A helical minibinder on the surface of a glutaredoxin

The chemical problem at this site was how to cover a mixed surface. The target, a glutaredoxin from a protostome animal, presented aromatic and aliphatic side chains interspersed with amides, charged groups and exposed backbone. A binder had to bury the greasy parts without stranding the polar ones, using helices that could bend very little to fit.

Target sequence: MVKANKVVVFMKGVPEEPRCGFSNAVIKILEFHGLKPDVYSAHNVLDNEELRQDIKTFSDWPTIPQVYFNGEFIGGCDVLIKMHQNGELIEELKKIGIKSALLAAQEEKKE

Starting binder, a 70-residue miniprotein: SPARMRRLIAEGFDITRDAARRGESVDVLRRRIEEAARRNPGVLSPREYRFRLDLGVALWEGLLEERRNQ

Predicted structure:
Amino acid sequence: MVKANKVVVFMKGVPEEPRCGFSNAVIKILEFHGLKPDVYSAHNVLDNEELRQDIKTFSDWPTIPQVYFNGEFIGGCDVLIKMHQNGELIEELKKIGIKSALLAAQEEKKE
Amino acid sequence: SPARMRRLIAEGFDITRDAARRGESVDVLRRRIEEAARRNPGVLSPREYRFRLDLGVALWEGLLEERRNQ
């Protein structure tokens, strides 16, 4: 069974040109962990008002951005920041089969 | 050390939230983040420092946008 699930982000703008500081922050975090744009899907809710409203209803979360791992709502900007700060984001990425660049760097250190 | 890095990261977010709350300019924000990193030499690589700065600016912008909509 192929896990088609990967990281899905609903944001204002696109990864190359975020239109909101919170959306920008989420993208910066994911890219710092080594997720290239071809590894995650980003959906610009500014292009589709129906999508913008539907995703808020689906997640029961009132704001954009929203981040999904394996179709499961992980959180918005604040949650991702906290998960990044406390190391949980590395573990959540591992659960979906993605090795964070931060974990890889730790495993390669030459002490 | 990982613990020292985590504390520096947390400090950066505190600086960012405080700057947005006080209405401080992006230049003030950048200087405060840079100063915190400078007080902890060797903890952040150049790539990590740039990331922290960019993230701080992005978050500061988001917080200001949020306040304008209230």

Every structure and every effect on binding described here came from computation, and none was measured.

In the starting model, the binder's third helix made most of the contacts. Its Phe51, Leu55, Ala58, Leu59 and Leu63 lay along a target surface that included Phe22, Ala25, Ile29, Phe32 and Ile81, with Arg47 and Glu65 hydrogen-bonding to target backbone at either end. From the first helix, Ile9 and Phe13 reached the region around the target's Gln85. Each mutant was built on the best design available at the time, called the parent, and compared with it.

Mutant 1. The substitutions were E24Q and R52F, and the predicted classification was affinity-neutral. Neither the binder's Glu24, in a loop, nor its Arg52, on the third helix, had a steady contact with the target, and their replacements found none. Elsewhere, binder Arg6 came to rest against target Asn86, while binder Glu65 lost its hydrogen bond to the backbone of Gly21. The new aromatic ring apparently buried no target surface, although the separate effects of the two changes could not be told apart. The starting design remained the parent.

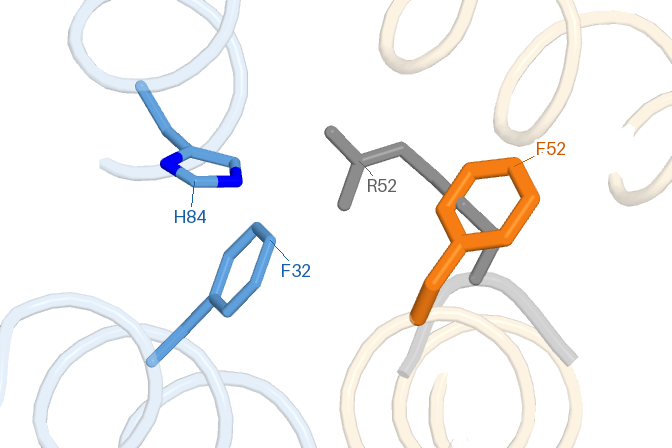
R52F near the target's Phe32 and His84, with the old side chain in gray, the new one in orange and target residues in blue. Only one of the repeated predictions is pictured each time, with dashes for its possible hydrogen bonds; some don't hold up in repeat predictions, and the text doesn't count them.

Mutant 2. I33L was worth a look, because it did not move predicted binding. Position 33 sat on the binder's second helix, and neither isoleucine nor leucine engaged the target from there. Exchanging these isomers moves a branch point while preserving size and hydrophobicity, which the fold presumably accommodated. The substitution was not kept.

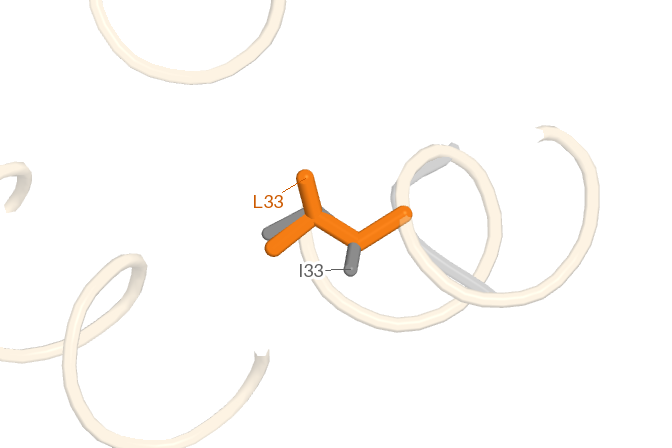
I33L, with no target residue close enough to be drawn.

Mutant 3. The G62A mutation severely compromised predicted affinity. In the parent, Gly62 on the third helix just grazed the target's Gly21 and Phe22; with alanine there, the complex could no longer be modelled with confidence. Alanine usually stabilizes a helix better than glycine does, so the likely trouble was space. Where a helix passes this close to its partner, even a methyl group may prevent it from seating. Glycine stayed.

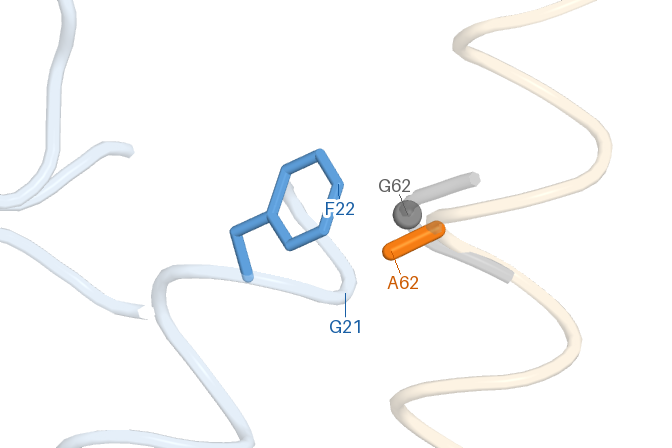
G62A beside the target's Gly21 and Phe22.

Mutant 4. The substitution was G62V, and it was classed as strongly affinity-reducing in the prediction. Valine put a branched side chain where glycine had skimmed target Gly21 and Phe22, and again no reliable bound arrangement emerged. The extra hydrophobic surface offered no rescue, even beside an aromatic ring. This supported the inference that the value of Gly62 lay in having no side chain, and the parent was unchanged.

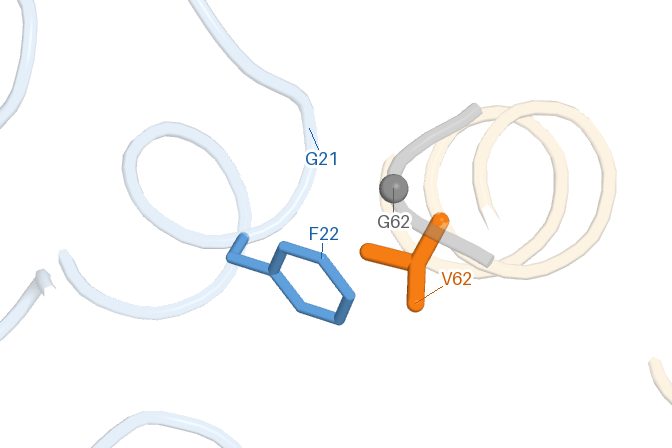
V62 of the G62V mutant, shown with the target's Gly21 and Phe22.

Mutant 5. R52Q deserved attention, because it improved predicted binding. Like the arginine it replaced, Gln52 made no lasting contact with the target. The visible difference lay farther along the third helix, where Ala58 now also touched target Lys28. A small adjustment of the helix was possible, but the contacts did not really explain the gain. Nor was loss of the positive charge a clear answer, since mutant 1 had also removed it, alongside E24Q, without benefit. R52Q was carried forward in the new parent.

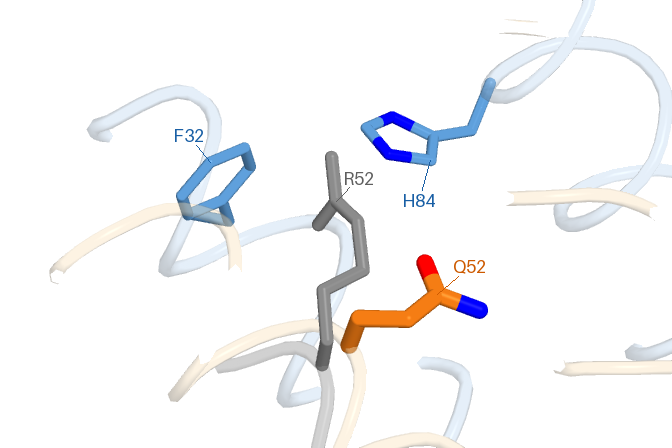
R52Q with the target's Phe32 and His84.

Mutant 6. The E65R mutation left predicted affinity about where it was. Glu65, toward the end of the third helix, had leaned on target Cys20 and hydrogen-bonded to the backbone of Gly21. Arginine kept neither interaction, yet the charge reversal carried no evident cost. A hydrogen bond at the rim of an interface competes with water and may contribute little overall, a reading consistent with its loss in mutant 1. The parent kept Glu65.

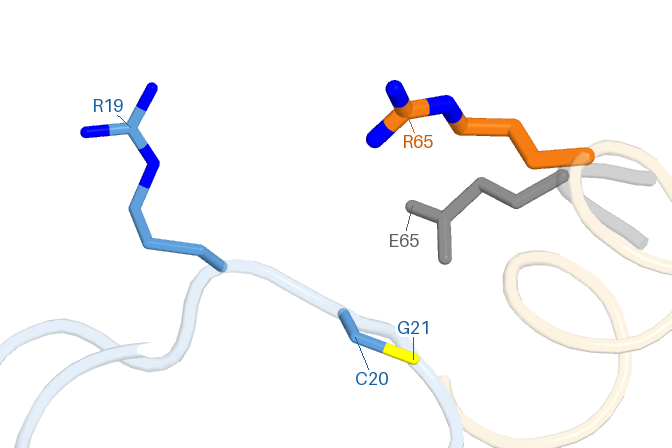
E65R next to the target's Arg19, Cys20 and Gly21.

Mutant 7. The substitutions were I9L and F13L, and together they were computed to be affinity-enhancing. Both lay on the binder's first helix. Ile9 had rested against target Gln85, whereas Leu9 only brushed His84 and Gln85; Leu13 retained the contacts that Phe13 had made with Ile81 and Gln85. The contact between binder Ala58 and target Lys28 disappeared, so the improvement did not come from a more extensive set of interactions. Leucine favors helices and may have fitted this edge more comfortably, but neither substitution could be credited alone. Both entered the parent.

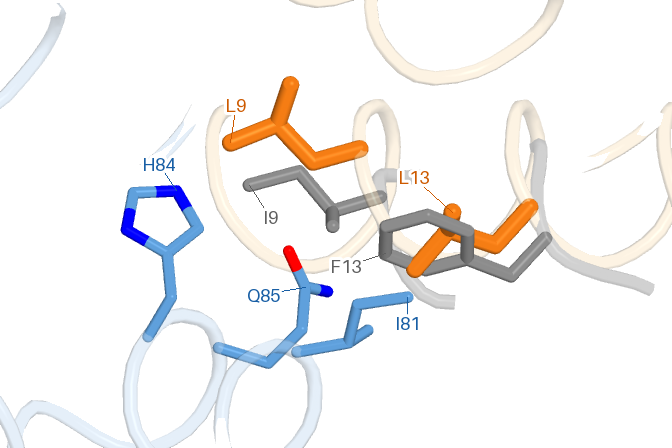
I9L and F13L facing the target's Ile81, His84 and Gln85.

Mutant 8. L59D was instructive, because it greatly impaired predicted binding. Leu59, on the third helix, had bridged the target's Phe22 and Ile81. Aspartate still reached Ile81 but lost Phe22, and it placed a carboxylate in hydrophobic surroundings, where shedding water is probably expensive. Binder Arg17 gained a salt bridge to target Asp78 and binder Leu55 gained a contact with Ile81, but these did not make up the deficit. Leu59 was retained.

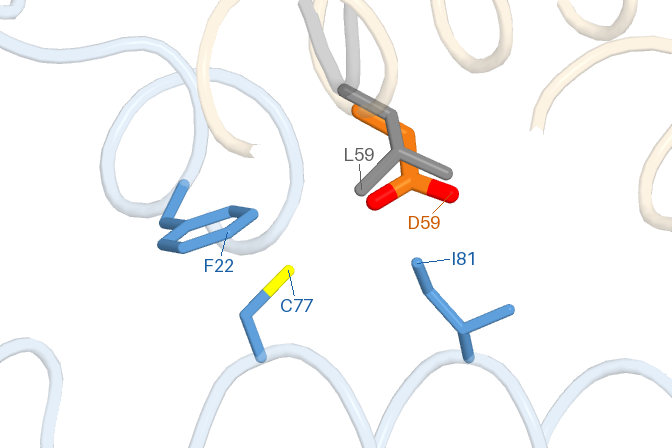
L59D among the target's Phe22, Cys77 and Ile81.

Mutant 9. The paired L59S and G62Q mutations sharply reduced predicted affinity. The parent's contacts, from Leu59 to target Phe22 and Ile81 and more lightly from Gly62 to Gly21 and Phe22, gave way to a model too uncertain to interpret. Serine plausibly left a hydrophobic space unfilled, while glutamine added bulk where alanine and valine had already been poorly tolerated. Either might have been sufficient, and the pair was discarded.

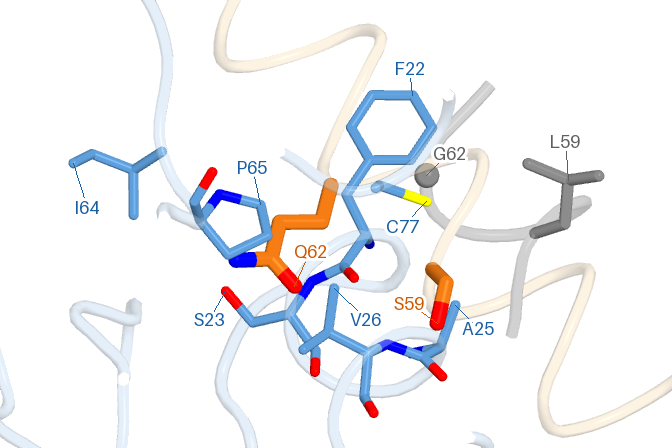
L59S and G62Q laid onto the parent's pose, with the target's Phe22, Ser23, Ala25, Val26, Ile64, Pro65 and Cys77.

Mutant 10. The substitutions were D54Y and E61L, and the computed verdict was strongly affinity-reducing. On the parent's third helix, Asp54 had lain against target Lys28, and Glu61 had made glancing contact with Gly21 and Asn24. The mutant could not be placed on the target with any assurance. Both changes traded a carboxylate for a largely hydrophobic group beside polar target residues, and tyrosine may also have crowded the lysine. The responsibility could not be divided between them, and neither was kept.

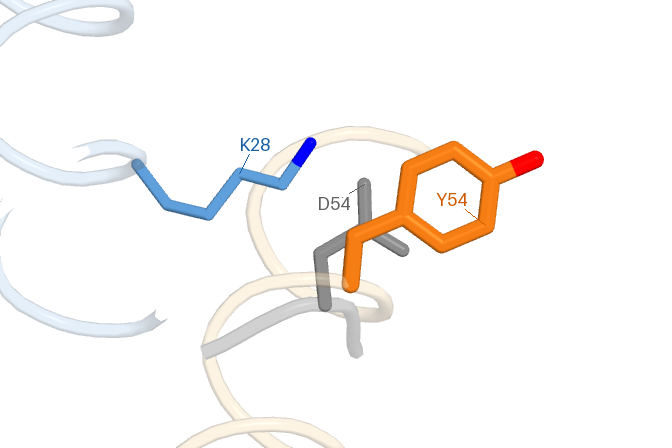
D54Y beside the target's Lys28.

Mutant 11. L13E with L59A was worth examining, because the combination badly impaired predicted binding. Binder Leu13 had covered target Ile81 and Gln85, and Leu59 had covered Phe22 and Ile81; after the substitutions, no dependable complex was obtained. Ile81 was thus approached from two helices, and the mutant offered it a charge from one and a mere methyl group from the other. Loss of hydrophobic cover was a reasonable inference, fitting all the replacements of Leu59, though this pair isolated neither position. Both leucines stayed.

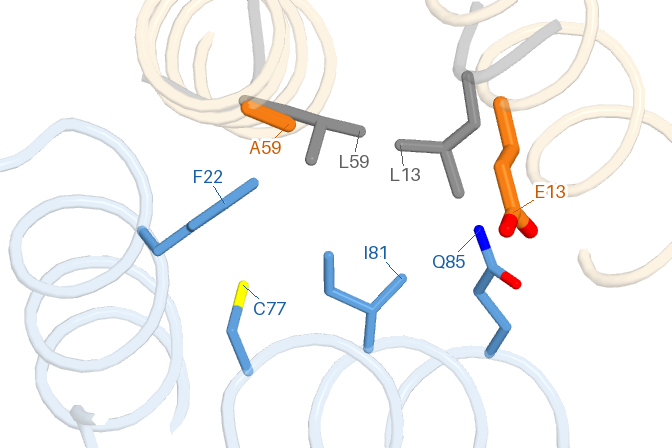
L13E and L59A with the target's Phe22, Cys77, Ile81 and Gln85.

Mutant 12. The I33L mutation, now made in a parent carrying I9L, F13L and R52Q, spared predicted affinity. As before, neither side chain at this second-helix position had a steady partner on the target. The intervening changes had evidently not made it sensitive to so conservative an exchange, and Ile33 remained.

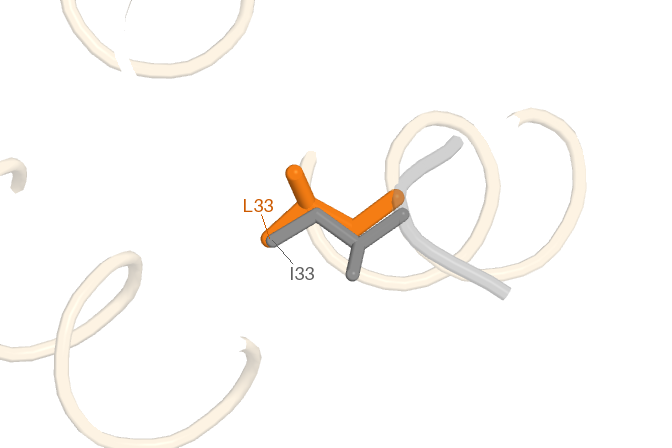
I33L in the updated parent, with no target residue near enough to appear.

Mutant 13. The substitution was M5P, and its predicted classification was affinity-enhancing. Neither Met5 nor Pro5 held a contact with the target, so the contacts left this result unexplained. Proline disrupts the middle of a helix but is often accepted in the first turn, and this position was near the start of the binder's first helix. It may have stiffened that end, although this was only conjecture. M5P joined the parent.

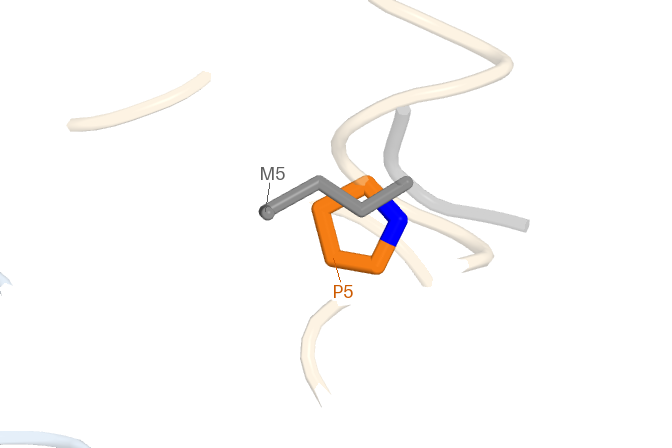
M5P, with no target residue within drawing distance.

Mutant 14. L55M merited a look, because it weakened predicted binding. Leu55, in the middle of the third helix, had nestled against target Ala25 and Ile29. Methionine preserved those contacts and extended to Ile81 as well, yet the design fared worse. Its longer, more flexible chain may have filled the space less snugly than branched leucine, or paid more to be held still. Reaching more of the target was not enough, and Leu55 was kept.

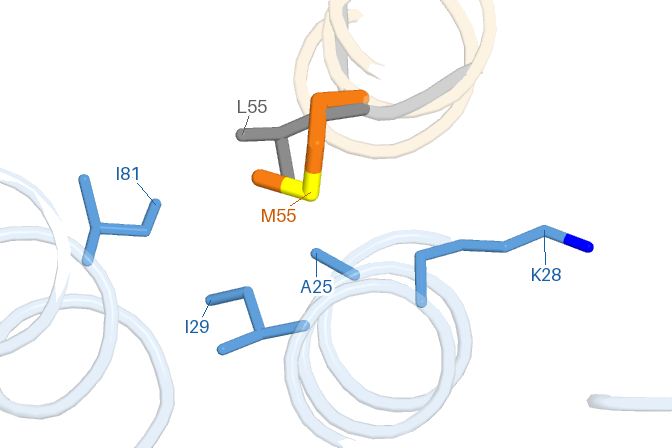
L55M with the target's Ala25, Lys28, Ile29 and Ile81.

Mutant 15. The P2E mutation had essentially no effect on predicted affinity. Pro2, in the loop at the binder's amino terminus, had only a faint contact with target Gln106, and glutamate did the same. Binder Arg6 gained a hydrogen bond to the backbone of target Gln85, without evident benefit. These peripheral groups probably remained largely in water, and the substitution was not adopted.

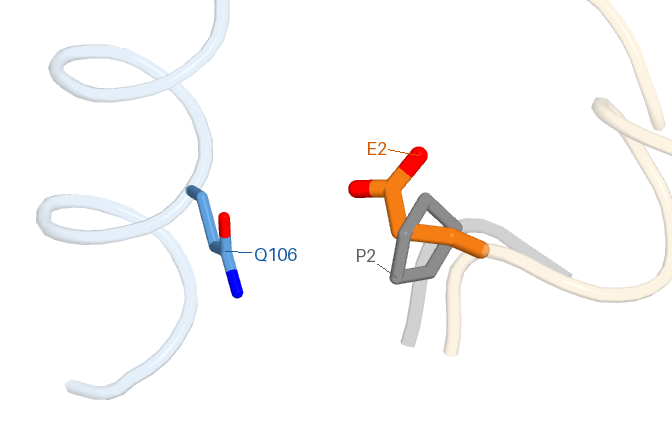
P2E near the target's Gln106.

Mutant 16. The substitutions were P2E and I33L, and the prediction classed them as affinity-neutral. Binder Glu2 again grazed target Gln106, as proline had, while Leu33 stayed clear of the target. The Arg6 hydrogen bond of the previous mutant did not recur. Two changes that had made little difference separately made little together, and the parent stood.

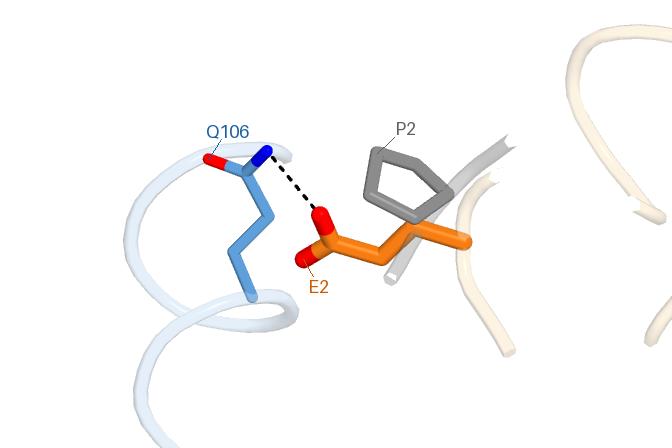
P2E in the double mutant, shown with the target's Gln106.

The best design overall was mutant 13, which carried M5P, I9L, F13L and R52Q. Its predicted binding was far better than that of the starting design, and its interface was modelled with confidence.

Final sequence: SPARPRRLLAEGLDITRDAARRGESVDVLRRRIEEAARRNPGVLSPREYRFQLDLGVALWEGLLEERRNQ

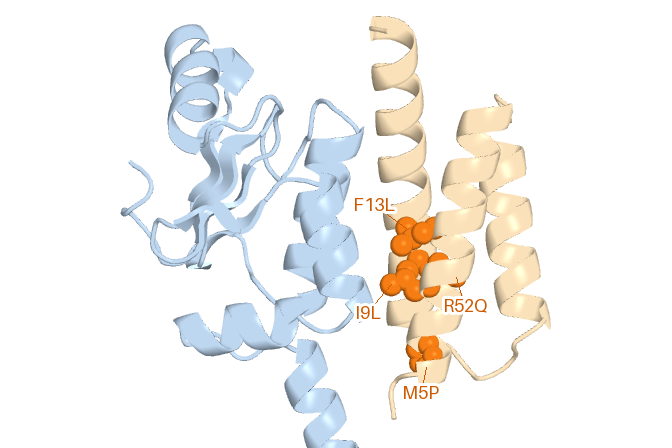
The whole final complex, with the target in pale blue, the binder in pale orange and the side chains that differ from the start as orange spheres.

What the predictions favored against this target was a closely seated helix with a well-fitted hydrophobic face. On the binder, that meant leucine at 59 spanning target Phe22 and Ile81, leucine in preference to methionine at 55 over Ala25 and Ile29, and glycine at 62 beside Gly21 and Phe22. The final model also placed binder Phe51 among target Lys28, Ile29, Phe32 and His84, Ala58 against Asn24 and Ala25, Leu63 and Glu66 on Phe22, and Arg47 and Glu48 on Phe32, with Arg47 hydrogen-bonding to the backbone of Glu31 and Phe32. Those positions were never varied, so their preferences remained untested.

Around this core, the predictions favored the leucine pair at binder positions 9 and 13, which finished against target His84 and Gln85, together with Gln52 and Pro5, whose benefits had no clear explanation in contacts. Positions 2, 33 and 65 tolerated the changes tried. The things to avoid, by the same calculations, were added bulk at 62, a charge at 59 and probably a small residue there too, and the joint replacement of Asp54 and Glu61 with hydrophobic side chains. Extra contacts, whether polar ones at the rim or a longer reach in the core, were no guarantee of better predicted binding.